Mutating a nanobody against a response regulator from Oxalobacteraceae

A binder at this site has to cover hydrophobic side chains while accommodating the acidic and basic groups beside them, which are costly to strip of water. The target was a response regulator transcription factor from Oxalobacteraceae, and the site spanned helices and neighbouring loops.

Target sequence: MKKIRVLITDDHELFRRALRYLLEADPAIDVIGEASSGQEACDMAKERLAQVVCVDWRMAKMDGIETIQRLITVMPQIKIIALSAGFEHGTEAKMLAAGADIYINKEDVSGKLLPAIHAFFPRRKLVDGVAPHSGVADI

Starting nanobody sequence: QVQLQESGGGLVQAGGSLRLSCAASGNIKEVNLFGWYRQAPGKEREFVAGILADITFYADSVKGRFTISRDNAKNTVYLQMNSLKPEDTAVYYCAAFDLRRNKSYWGQGTQVTVSS

The two are predicted to dock like this:
């Protein structure tokens, strides 16, 4: 059983706890840590071999753009979900340009977060390109 | 802005119950994330319970004993505390997080004292 290793990064504890609860409701996900700064996120991602990092745009000591760029430098294969508050104009484009794989408004995490994580690791993408047996589906 | 005011604290014997209230006012229409924290003397403030829309979550130390809820018509968040222990003695703070503005708000706190 191979779980997706997810790191949460946000400097607001109440929101981080809400994210952890949402993620831990999914048995395919392992929340491997919580970081309250960009530097802590980079250290944990490397130490704990994160596969996905949720990165808050406006962290107090290191902004989300710098955090994204450093994560990619440290772990080039990492998947990055950029999180932002809804009133920050132009933030989506900047975070995607910095290397985030997807952008989600914090208001939308309850509906969009889990689907986004699973989209990075699709089960249907089988090795060798062999599709499921179609004859079974027709009967 | 958002203002939060707690009430319902007091002195209660171990095993007893208490309900805290947090009245929210100001620009609160779309504030959907609320929580309770507590701080015992000489300790750091710690998370107790939270509610995001209709989803509730709890610190391990209070699971099964405390229940967070909200009444949207009254703009009030509650903490029902059952099976109280002396270790629950603390000042309890209401918190809100405005997801749209990325901003936290805090109440002034209400004292809960649990005697044996």
């Amino acid at each position: 059983m191979k779980k997706i290793r997810v790191l949460i990064t946000d400097d607001h504890e109440l929101f981080r706890r809400a994210l952890r609860y949402l993620l831990e409701a999914d048995p395919a996900i392992d929340v491997i840590g919580e970081a309250s700064s960009g530097q802590e996120a980079c250290d944990m991602a490397k130490e704990r071999l994160a596969q996905v990092v949720c990165v808050d745009w406006r962290m107090a000591k290191m902004d989300g753009i710098e955090t994204i760029q450093r994560l990619i430098t440290v772990m080039p294969q990492i998947k990055i979900i950029a999180l932002s508050a809804g009133f920050e104009h132009g933030t989506e484009a900047k975070m995607l340009a910095a290397g985030a794989d997807i952008y989600i408004n914090k208001e939308d995490v309850s509906g969009k977060l889990l689907p986004a994580i699973h989209a990075f690791f699709p089960r249907r993408k089988l090795v060798d390109g062999v599709a499921p047996h179609s004859g079974v589906a027709d009967i | 802005q958002v203002q939060l005011q707690e009430s319902g604290g007091g002195l209660v014997q171990a095993g007893g119950s208490l309900r805290l209230s947090c009245a929210a006012s100001g620009n609160i229409k779309e504030v959907n994330l609320f929580g309770w924290y507590r701080q015992a003397p000489g300790k750091e403030r710690e998370f107790v319970a939270g509610i995001l829309a209709d989803i509730t979550f709890y610190a391990d130390s209070v699971k099964g004993r405390f229940t967070i809820s909200r009444d949207n018509a009254k703009n009030t968040v509650y903490l029902q505390m059952n099976s109280l222990k002396p270790e629950d003695t603390a000042v309890y703070y209401c918190a809100a997080f405005d997801l749209r503005r990325n901003k936290s708000y805090w109440g002034q706190g209400t004292q809960v004292t649990v005697s044996s």

Every structure and binding outcome here was predicted by a computer model, and none was measured. Each trial was compared with the parent, meaning the best design up to that point.

1. L33->M + L99->T + R100->K gave a poorer predicted binder. M33 in CDR1 and T99 in CDR3 touched the same target residues as the leucines had. K100 stayed against the target's E107 but lost the arginine's salt bridge to it and its packing on F87. That may have outweighed new polar contacts elsewhere, although no mutation was tested alone.

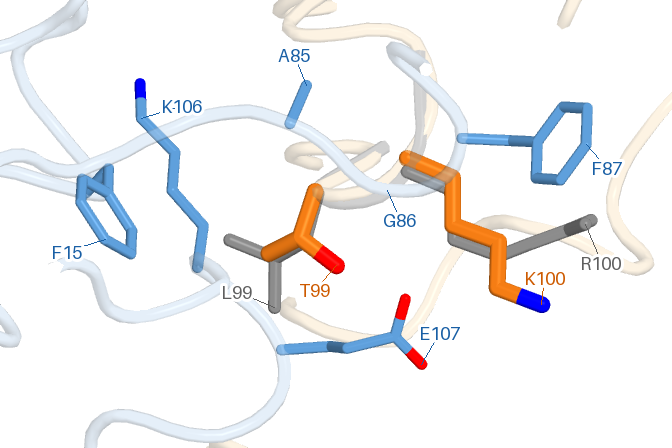
R100->K and L99->T near target F15, F87 and E107, with old side chains gray, new ones orange and target residues blue. These views use one predicted model apiece and draw its polar contacts as dashes; some don't hold up in repeat predictions, and the text doesn't count them.

2. A53->G + R100->E + N102->S left predicted binding about the same. The pose shifted, and position 100 traded its salt bridge with target E107 for a backbone hydrogen bond to R58. S102 lost the hydrogen bond to target K106, and position 53 still had no steady partner. New contacts, including binder L52 on target F15, may have compensated.

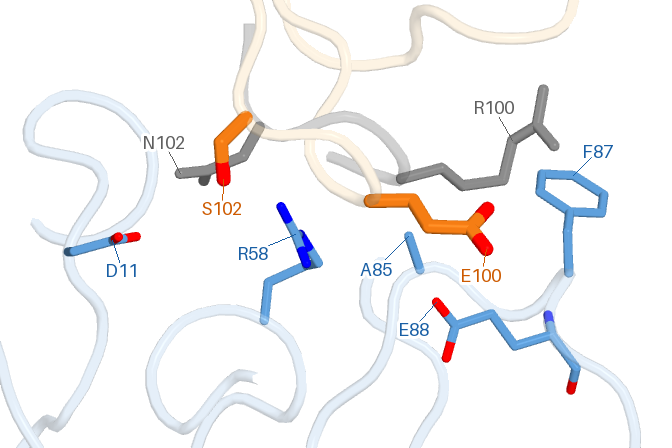
R100->E and N102->S near target R58, A85 and F87, with the old binder laid onto the new pose.

3. E30->L + F57->H came out behind in the prediction. L30 removed an acid from the vicinity of target E107 but found no contact of its own. In CDR2, H57 kept the target's R17, A18 and Y21 and lost L14, suggesting that a smaller, more polar ring covered this helix less well.

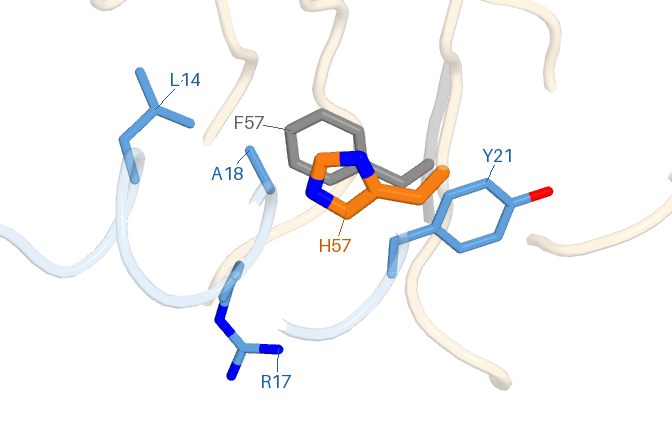
F57->H against target L14, R17, A18 and Y21.

4. L33->Y + S104->N produced a large predicted loss. In the parent, L33 lay against the target's L14, F15 and A18, while S104 in CDR3 only grazed H12. The variant could not be placed reliably, so crowding by the bulky tyrosine is only a possible explanation.

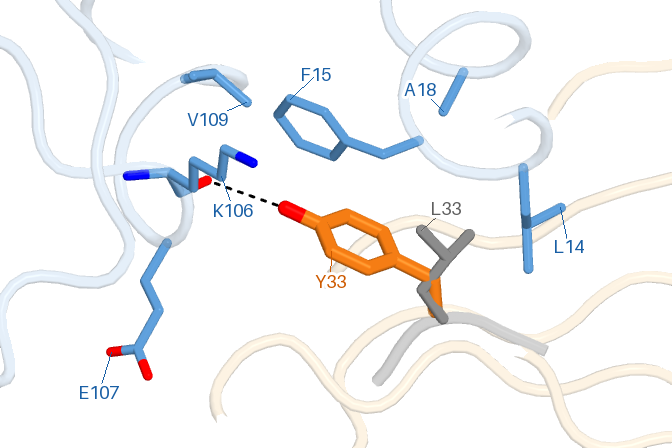
L33->Y beside target L14, F15 and A18.

5. L52->W + R100->Y + N102->D came out level in the prediction. In CDR2, W52 turned a marginal contact into packing on target F15, A18 and V109. Y100 gave up the salt bridge to target E107 but hydrogen-bonded to G86, backbone to backbone. D102 paired with target K106 while approaching the acidic D10 and D56, so gains and costs may have cancelled.

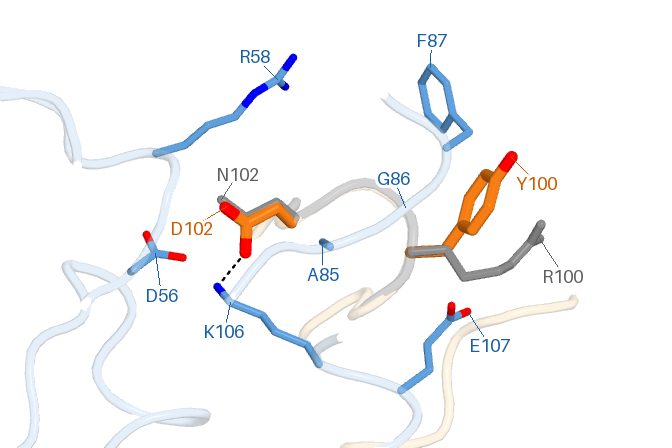
N102->D and R100->Y among target D56, G86, F87, K106 and E107.

6. With G35->K + T56->I, predicted binding was far weaker. G35 in CDR1 had brushed target L14, and T56 in CDR2 had brushed target Y21. No dependable pose emerged. A long, charged side chain would plausibly fit badly where a glycine had faced a leucine.

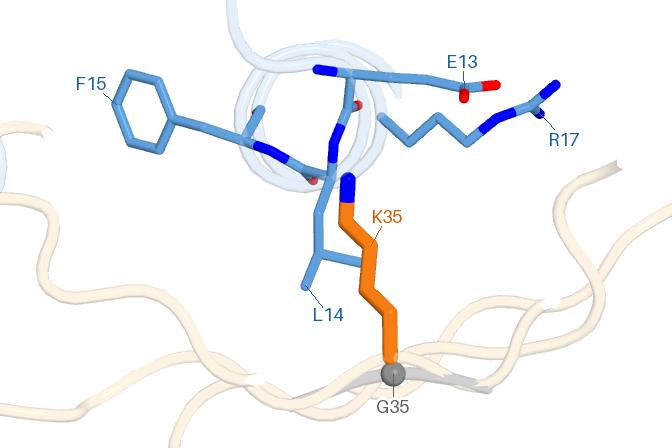
G35->K near target E13, L14 and F15, with the variant laid onto the parent's pose.

7. The predicted effect of F34->Y + R101->L was neutral. Position 34 in CDR1 remained at the fringe of target L14, and L101 in CDR3 rested on target F87 as the arginine had, suggesting that this contact needed no charge. Elsewhere, binder R100 lost its salt bridge and N102 gained a backbone hydrogen bond to target H12.

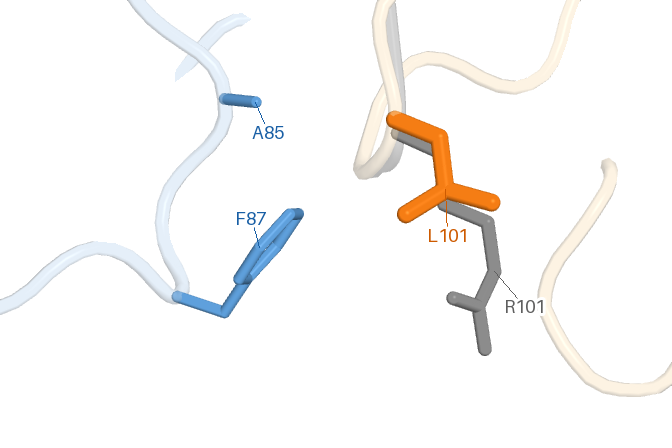
R101->L beside target A85 and F87.

8. L33->I + F34->M + F57->Q made a much poorer predicted binder. I33 lost target A18, and M34 stayed peripheral. Q57 held on to the target's R17 and Y21 but released L14 and A18. As in trial 3, a polar replacement for F57 covered less of the helix, a likely contributor to the loss.

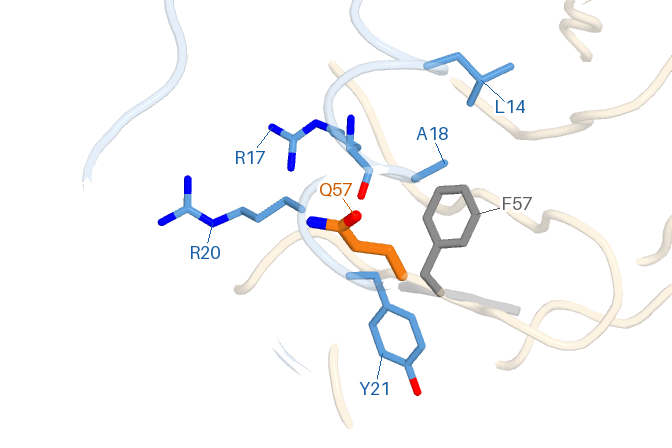
F57->Q against target L14, R17, A18 and Y21.

9. L33->T + L52->M had a negative predicted effect. M52 gained packing on target F15, A18 and V109, whereas T33 retained only L14. Binder Y37 also lost its hydrogen bond to the target's L14 backbone, and CDR3 lost some packing on F87 and E107. These wider losses, or a hydroxyl placed by a nonpolar surface, may have been responsible.

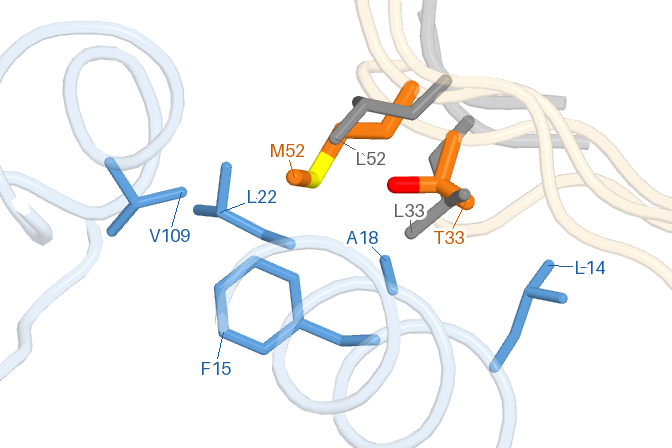
L33->T and L52->M near target L14, F15, A18 and V109.

10. F34->I + L99->Y + R101->F led to weaker predicted binding. Y99 kept target E107 but lost the leucine's contacts with F15 and K106, perhaps because its hydroxyl was hard to accommodate there. F101 hardly reached target F87, I34 remained marginal, and binder R100 lost its salt bridge.

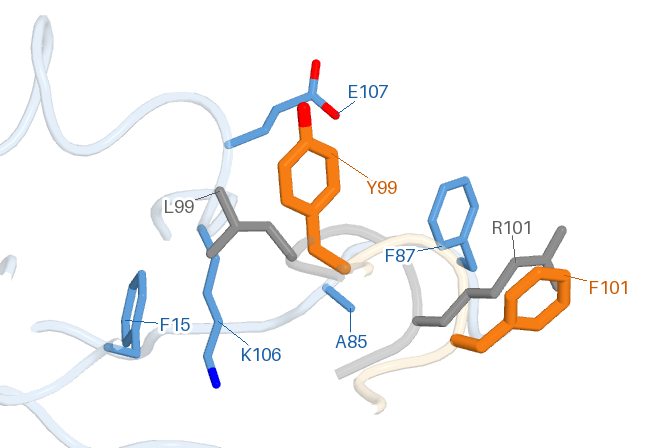
L99->Y and R101->F near target F15, F87, K106 and E107.

11. L33->P + A95->M + F97->V brought a predicted gain, and the variant became the parent. In CDR3, M95 packed against target L14, which the alanine had scarcely reached, and V97 kept target H12 while exchanging F15 for L14. P33 retained only L14, so all the new side chains converged on this target leucine. Enclosing it probably helped, as may the added CDR2 packing and the separation of binder E30 from target E107.

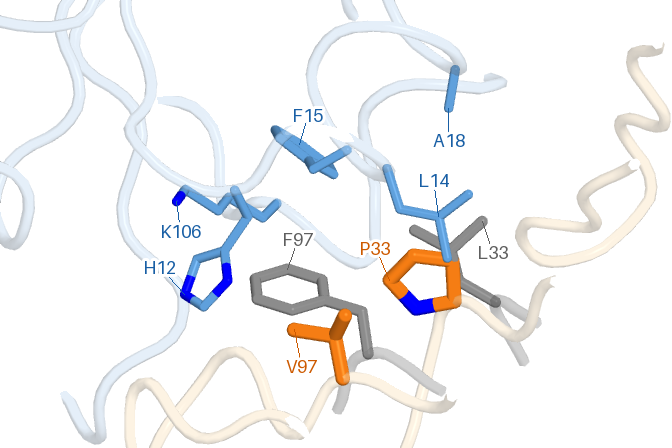
F97->V and L33->P around target H12, L14 and F15.

12. F34->L + M95->E + N102->K fell behind the new parent in the prediction. E95 largely withdrew from target L14, a poor partner for a carboxylate, and L34 stayed marginal. K102 replaced the asparagine's contacts to target H12 with salt bridges to D11 and D56, but sat near the like charge of target K106.

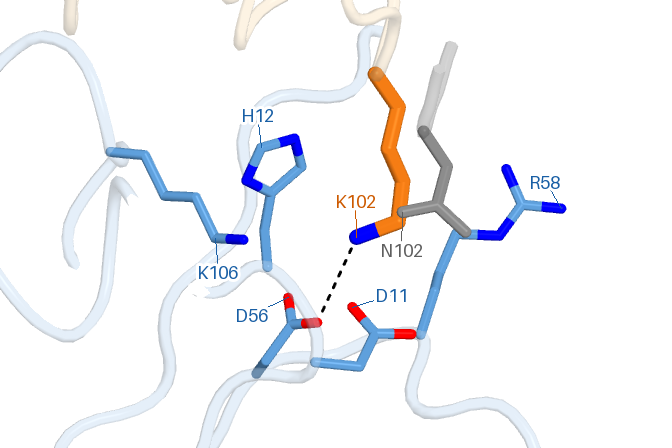
N102->K among target D11, H12, D56 and K106.

13. D54->S + F57->V resulted in a predicted loss. In CDR2, S54 gave up a faint contact with target S110, and V57 lost target L14 and A18, although binder I55 picked up A18. Valine is nonpolar, so position 57 seemed to need reach as well as hydrophobicity.

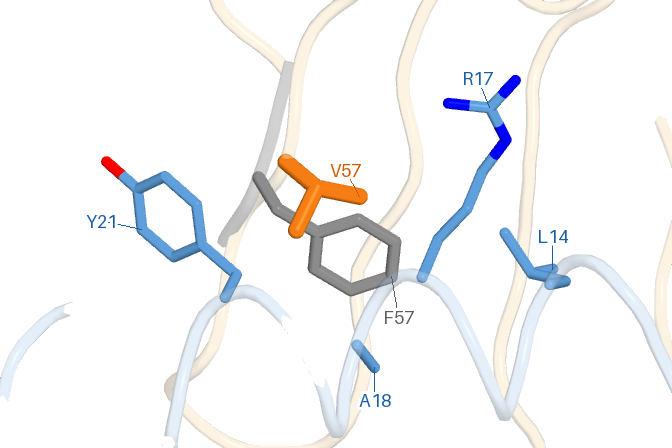
F57->V against target L14, R17, A18 and Y21.

14. P33->Y + T56->V + M95->G came out far behind in the prediction. P33 and M95 had both pressed on target L14, while T56 lay at the edge of target Y21. The model found no trustworthy pose, as with the earlier Y33 variant. Bulk at 33 and removal of the methionine side chain were both plausible causes.

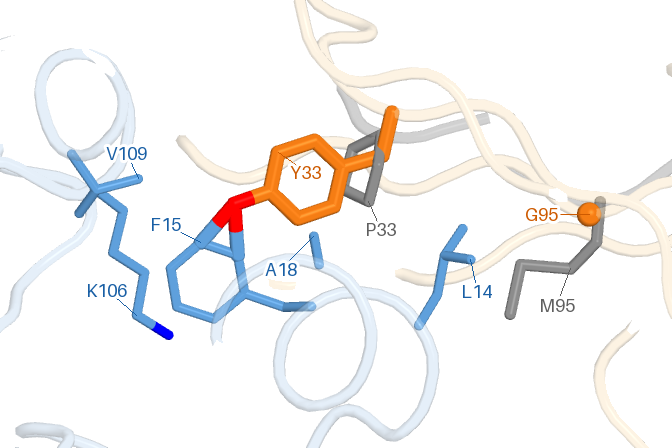
P33->Y and M95->G near target L14, F15 and A18.

15. L52->F + L99->F yielded a better predicted binder, which became the parent. F52 kept target A18 and added F15 and K106, while F99 kept target F15 and K106 and added H12 and A85. The broad nonpolar rings probably filled this region more fully than the leucines. Hydrogen bonds also formed from binder D54 to target S110 and from binder N102 to target D11.

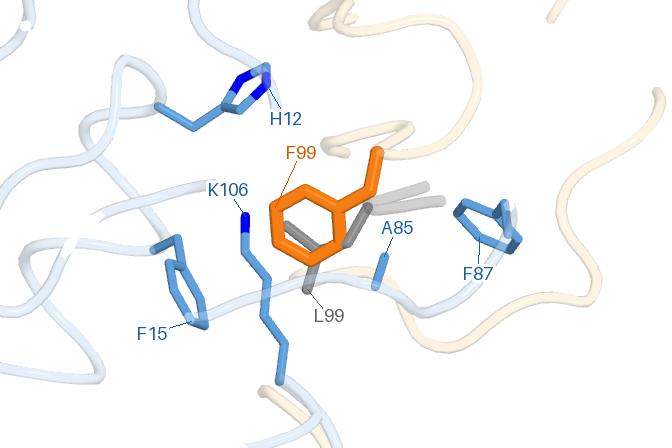
L99->F among target H12, F15, A85 and K106.

16. For E30->V + V97->L + F99->R, the predicted effect was strongly negative. V30 lost the glutamate's packing on target F87, L97 lost target L14, and R99 retained only A85 of the ring's target partners. Binder N102 also lost its bond to target D11. The damage appeared to be spread across the interface.

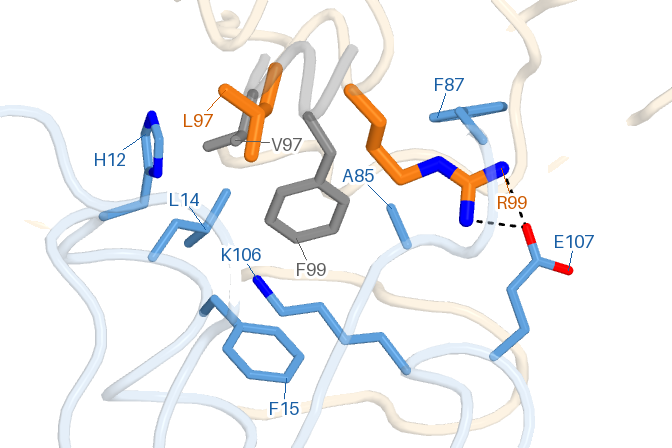
F99->R and V97->L near target H12, L14, F15 and A85.

17. T56->V + F99->K weakened predicted binding. V56, like the threonine, only skimmed target Y21. K99 formed salt bridges with the target's D10, D11 and D56, but lost packing on F15, A85 and K106 and brought its charge close to K106. The ion pairs apparently did not repay the loss of the ring.

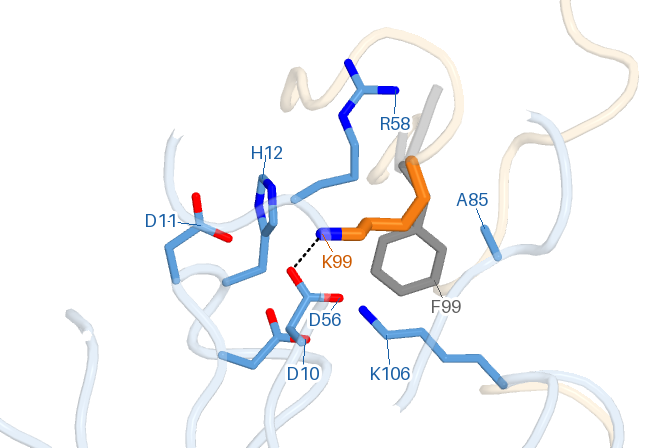
F99->K among target D10, D11, D56 and K106.

The best design overall came from trial 15 and carried L33->P + L52->F + A95->M + F97->V + L99->F. It was a far better predicted binder than the starting nanobody, with a confidently modelled interface.

Final sequence: QVQLQESGGGLVQAGGSLRLSCAASGNIKEVNPFGWYRQAPGKEREFVAGIFADITFYADSVKGRFTISRDNAKNTVYLQMNSLKPEDTAVYYCMAVDFRRNKSYWGQGTQVTVSS

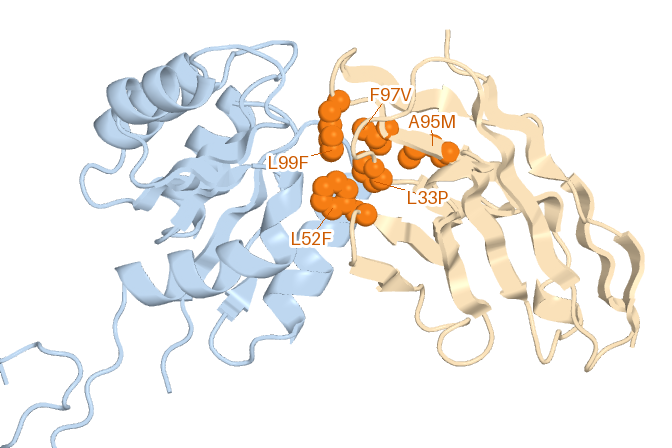
The final complex, with the target pale blue, the binder pale orange and side chains that differ from the start as orange spheres.

The predictions favored close nonpolar coverage of the target's L14, F15 and A18. On the binder, that meant compact P33 and V97 with the longer M95 around target L14, and phenylalanines at 52 and 99 against target F15 and K106. These mutations arrived in groups, so their individual shares remained unknown. Binder F57 spanned the helix from target L14 to Y21, and every variant that replaced it was predicted to be poorer.

Around this core, the favored design kept framework F47 on target L14 and R17, and used Y37, D54, N102 and a backbone contact at R100 for hydrogen bonds. Positions 100 to 102 tolerated several changes without predicted benefit. The predictions argued against combinations with tyrosine at 33 or 99, a smaller or polar residue at 57, or a charge at 35, 95 or 99, even when that charge found salt-bridge partners.